A helical minibinder against a Pseudomonas monooxygenase

A phenylalanine on one helix of the target, an antibiotic biosynthesis monooxygenase from Pseudomonas, stood out in the site, where helices and strands together presented a largely greasy patch with polar edges. A 75-residue minibinder was modelled against it. Every structure and binding outcome described here was computed, not measured.

Target sequence: MTTHHLAYVRACRGRSTQLGAYLRDLQEPVARLPGCLAFNVEPLPGGVWRLQGSWESLAARQRFFTAPLLQEMFSGLLRDGLLGSLECQSDEHG

Starting binder: MREQLKRLLAELYKILEKIEESGGGPNSDEFYYAQILLDAAVRLVRKSDFDEEIVARLKRVVRIMRRIARQAQSR

That phenylalanine was F65. The binder's second helix laid D29, Y32 and Y33 against it, and I36 and L37 against target F74, while its first helix ran past target S85 and L86. Each variant was built on, and compared with, the best design so far, called the template.

The first variant, Y32Q with D39R, can be thought of as a predicted upgrade to binding. Both replacements lay in the second helix. Glutamine kept the tyrosine's hydrogen bond to target Q62 and its contact with F65, while the longer arginine rested against target Q71, which the aspartate had only grazed. Binder I36 also gained a backbone hydrogen bond to Q71. Better coverage of this polar edge may have helped, though neither replacement was tested alone. Both entered the template.

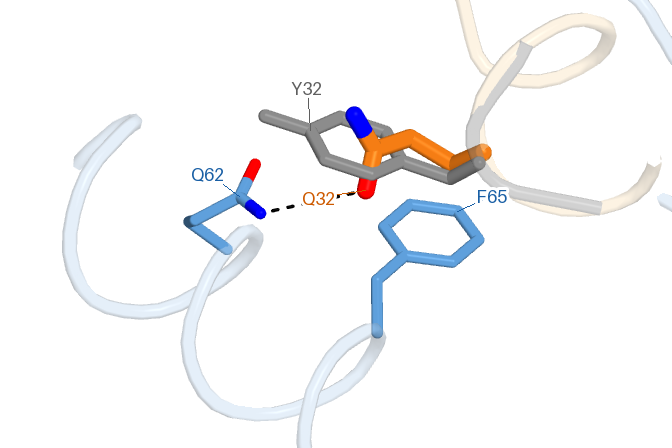
Y32Q beside target Q62 and F65, with the old side chain gray, the new one orange and target residues blue. Each close-up shows one of several predicted models, with close polar atoms joined by dashes; a bond that most other predictions lack is treated as absent in the text.

In the model, Q32N appeared to leave the binder no better or worse at binding. The shorter amide still hydrogen-bonded to target Q62 and touched F65, so either length seemed to serve. The template kept Q32.

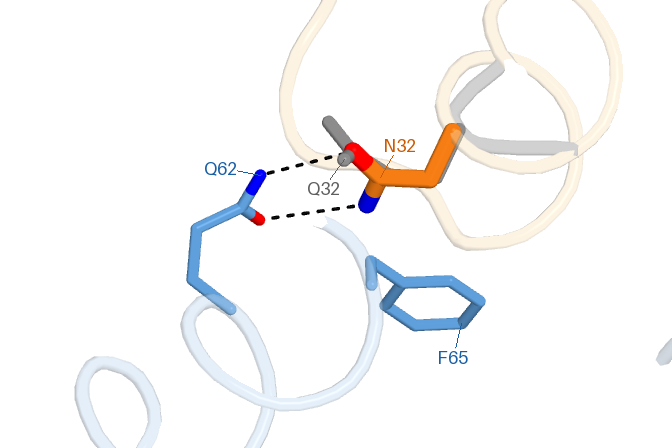
Q32N beside target Q62 and F65.

K14R with D29E was evaluated next, and the predicted effect on binding was neutral. In the first helix, K14 had only brushed target S85, and arginine found no lasting contact. Glutamate at 29 preserved the salt bridge to target R61 and the hydrogen bond to H5, suggesting that either acid could fit. Neither replacement was kept.

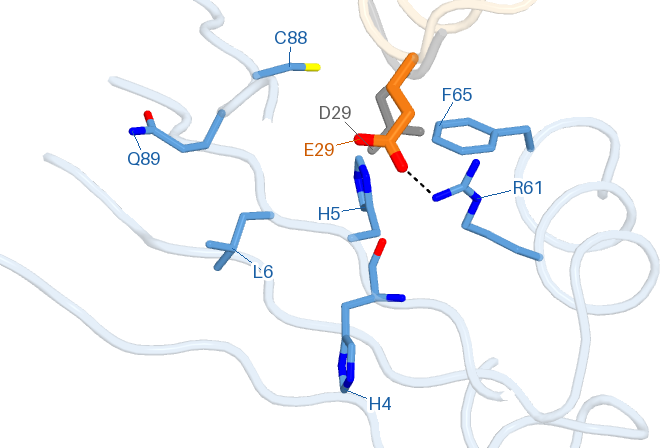
D29E among target H5, R61, F65 and C88.

R7Q and I36M, when placed in the template, shifted predicted binding sharply for the worse. R7, in the first helix, had touched target C12, and I36 had nestled against L70, Q71 and F74. The variant could not be placed on the target with confidence, so there were no reliable new contacts to explain the loss. It was discarded.

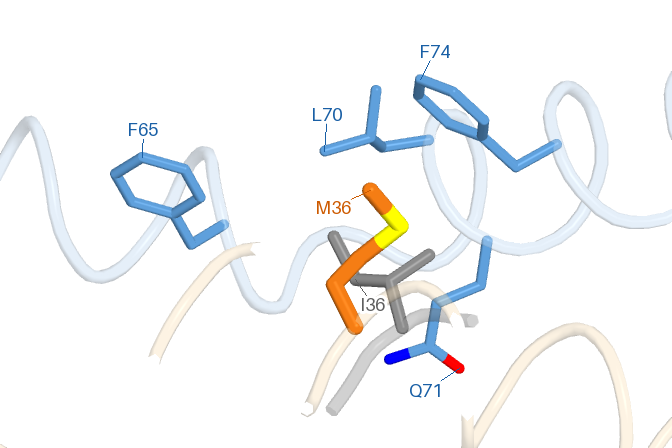
I36M near target F65, L70, Q71 and F74.

Predicted affinity after D29S with I36Y stood far below the template's. Serine removed the charge that had paired with target R61, and tyrosine put a large ring where isoleucine had sat. With no trustworthy bound arrangement to inspect, the cause stayed uncertain, and the template was unchanged.

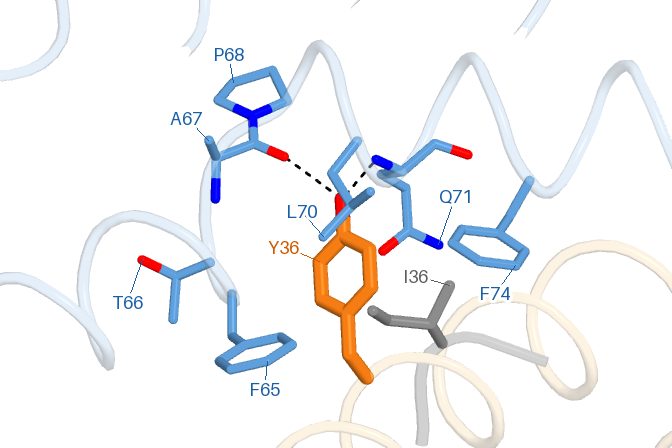
I36Y near target F65, L70, Q71 and F74.

I36M alone amounted to a predicted downgrade, though milder than with R7Q. Methionine still reached target L70 and F74 but lost the contact and backbone hydrogen bond with Q71, and binder Y33 slipped off F74. The flexible, unbranched chain perhaps seated the helix less well. I36 stayed.

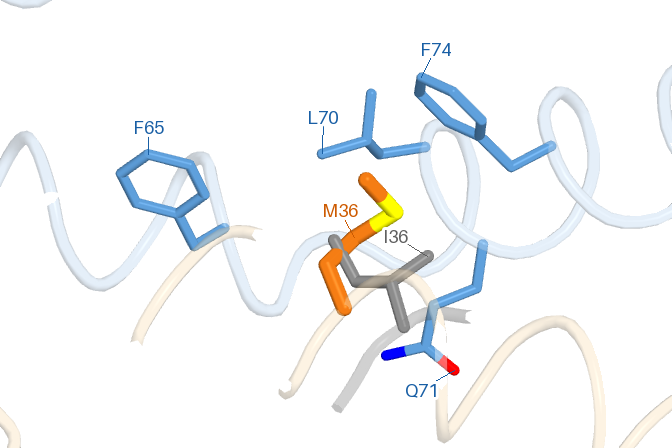
I36M against target L70, Q71 and F74.

E30T appeared to leave modelled binding where it was. Glutamate, early in the second helix, had lain against target C88, which threonine hardly reached. That contact seemed dispensable, and the replacement was not adopted.

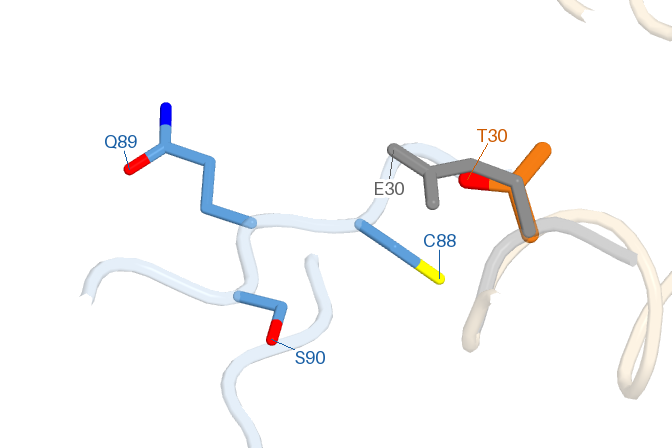
E30T near target C88, Q89 and S90.

For I15N, the computed verdict on binding was favorable. Old and new side chains alike only skimmed target L86 from the first helix, so direct contact did not explain the gain. Elsewhere, binder L8 and L37 met target L83 and Q4 met C12, while E11 left S85 and D29 lost its hydrogen bond to H5. The helices may have settled differently. N15 joined the template.

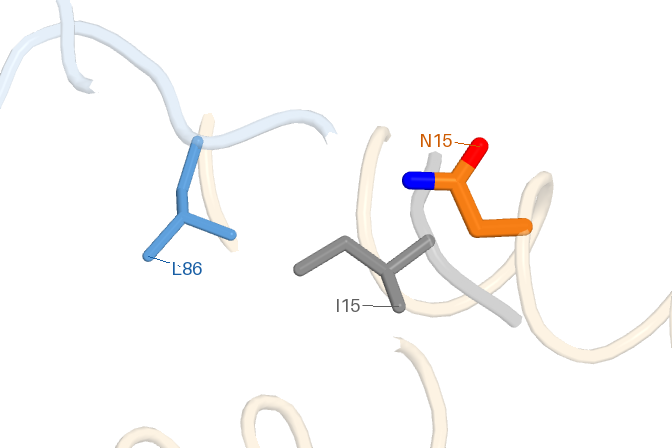
I15N beside target L86.

I36Y and L37I, placed together in the template, left predicted binding about level. Tyrosine kept the isoleucine's hydrophobic neighbors and hydrogen-bonded to the backbone of target F65 and A67, but the bond to Q71 was gone. I37 touched F74 and L83 as leucine had. A ring could therefore fit at 36, hinting that D29S or the older template lay behind the earlier loss with I36Y. The pair was set aside.

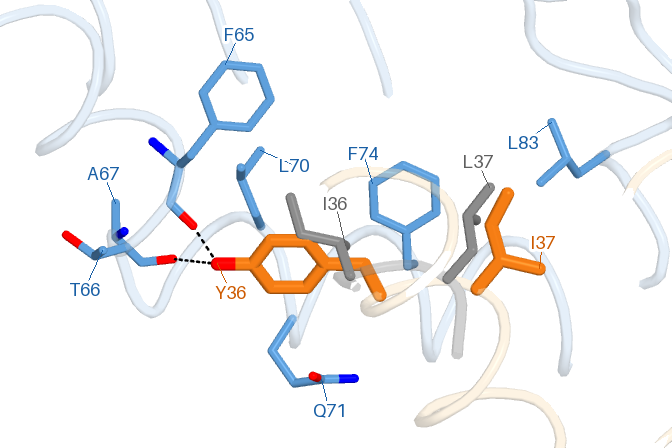
I36Y and L37I among target F65, A67, L70, Q71, F74 and L83.

Computed affinity after E30D with Y33V fell far below the template's. Aspartate still touched target C88. Y33, however, had spanned the middle of the site, hydrogen-bonding to target H5 and contacting A7, F65, F74, L86 and C88. Valine lost H5, A7 and F74, the likelier cause, although the pairing prevented a firm assignment. Neither was kept.

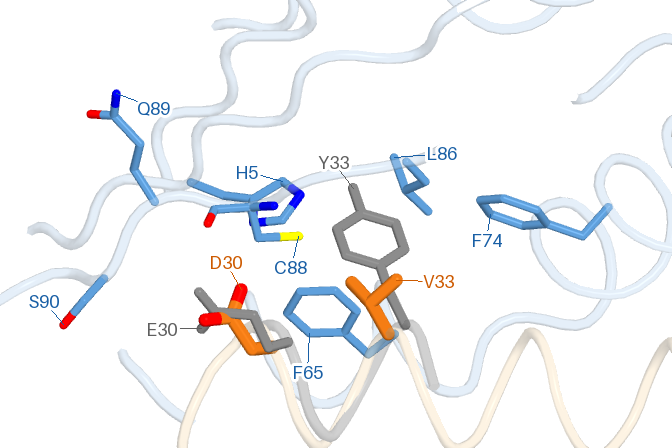
Y33V and E30D among target H5, F65, F74, L86 and C88.

E30L with Y33Q was best read as a large predicted downgrade. Leucine held no stable contact where glutamate had met target C88. Glutamine hydrogen-bonded to the backbone of target L86 and C88 but gave up H5 and both phenylalanines. New polar bonds apparently could not make up for the buried ring, and the template stood.

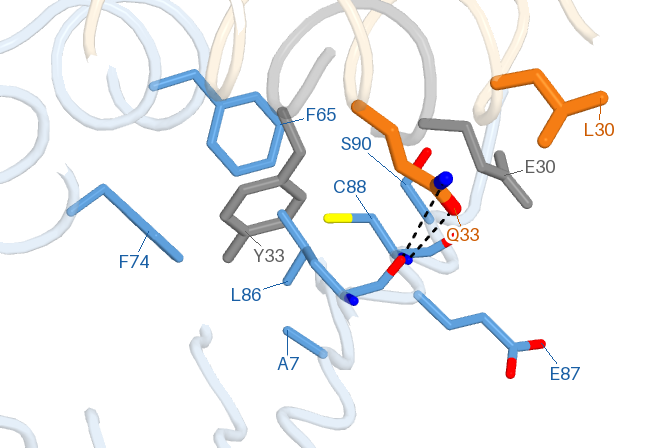
Y33Q and E30L among target F65, F74, L86, E87 and C88.

In the model, L37I with A40G appeared to make the binder better at binding. I37 retained target F74 and L83. A40 had rested on target S75, whereas glycine only skimmed Q71, S75 and L78, and binder N15 gained a hydrogen bond to the L86 backbone. Removing a methyl group may have eased the fit of the helix, but the two effects were not separated. Both were carried forward.

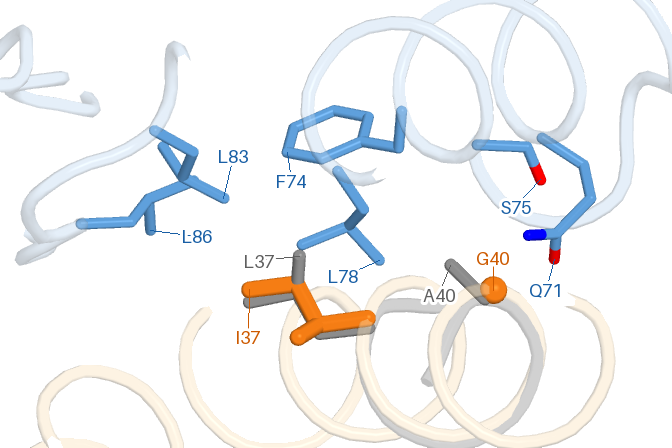
L37I and A40G near target Q71, F74, S75, L78 and L83.

N27L with E30T was assessed, and the prediction for binding was favorable. Position 27, in the loop before the second helix, hydrogen-bonded to target R61 through its backbone with either side chain. T30 again loosened the contact with C88, and binder L8 gained target S85. E30T had been neutral on an earlier template, which pointed tentatively to N27L, but the contacts offered little explanation. Both entered the template.

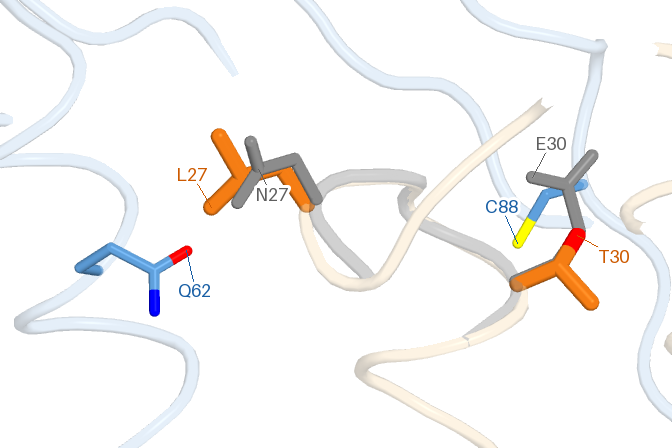
N27L and E30T near target Q62 and C88.

Y33F and A41W, introduced into the template, moved predicted binding far in the unfavorable direction. Phenylalanine kept the ring's hydrophobic contacts but, lacking a hydroxyl, lost target H5. Farther along the helix, tryptophan pressed on target L78, which alanine had scarcely touched. The missing hydrogen bond, the added bulk or both could have been responsible. The variant was dropped.

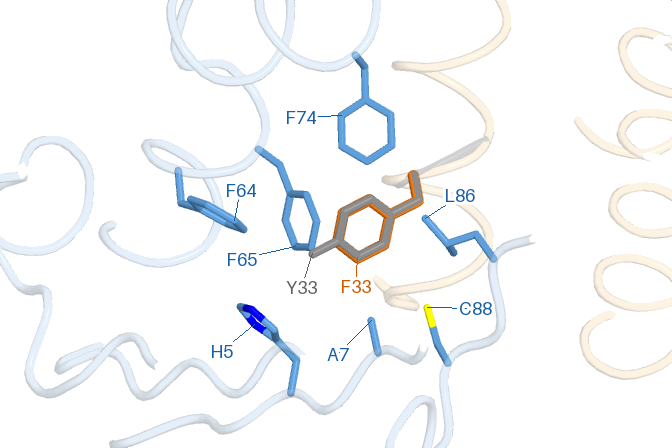
Y33F among target H5, A7, F65, F74, L86 and C88.

Expected affinity after Y33A stood below the template's. Alanine lost target H5, A7 and F74 and only grazed F65, L86 and C88, and binder I37 also left F74. This single replacement supported the tyrosine's importance. Its penalty was smaller than those of the paired variants at 33, so their partner replacements or an ill-fitting side chain may have added harm. Y33 remained.

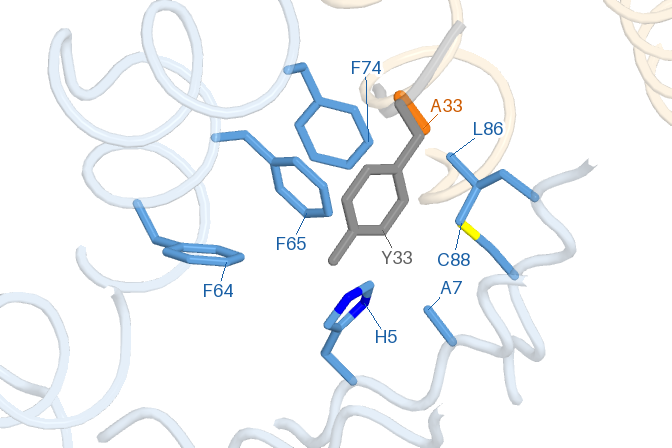
Y33A among target H5, A7, F65, F74, L86 and C88.

R2H with Q32E came out as a neutral change for predicted binding. Neither residue at position 2, at the binder's N-terminal end, held onto the target. Glutamate kept the contacts with target Q62 and F65 and added a salt bridge to R61, perhaps worth little because binder D29 already paired with that arginine. The template was retained.

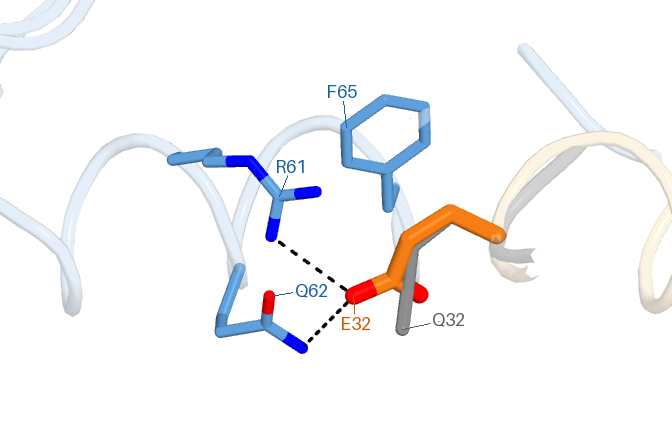
Q32E beside target R61, Q62 and F65.

The best design carried I15N, N27L, E30T, Y32Q, L37I, D39R and A40G. Its modelled interface was confident, and its predicted binding was far better than that of the starting binder.

Final binder: MREQLKRLLAELYKNLEKIEESGGGPLSDTFQYAQIILRGAVRLVRKSDFDEEIVARLKRVVRIMRRIARQAQSR

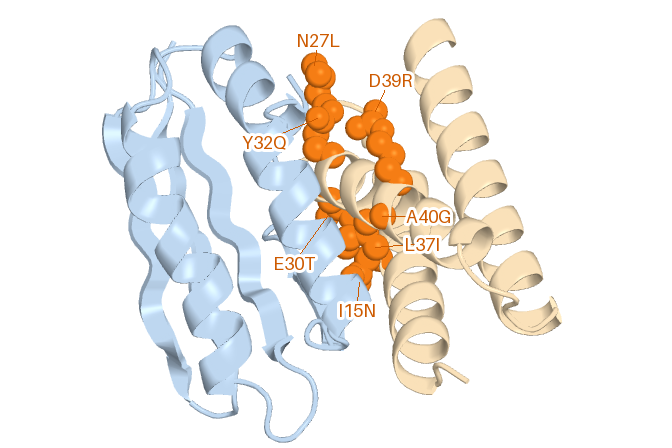
The final complex, with the target pale blue, the binder pale orange and side chains that differ from the start as orange spheres.

For this target, the predictions favored a tyrosine at binder position 33, its ring among target A7, F65, F74, L86 and C88 and its hydroxyl at H5. Branched hydrophobic residues at 36 and 37 covered target L70, F74 and L83. Around this core, the favored designs had an acid at 29 for target R61, a hydrogen-bonding side chain at 32 for Q62, and asparagine at 15 near the L86 backbone. Arginine at 39 against Q71, glycine at 40 and leucine at 27 were favored only as members of pairs, while position 30 seemed tolerant. The predictions argued against replacing Y33 or putting methionine at 36 and, less certainly, against removing the acid at 29 or adding bulk at 41.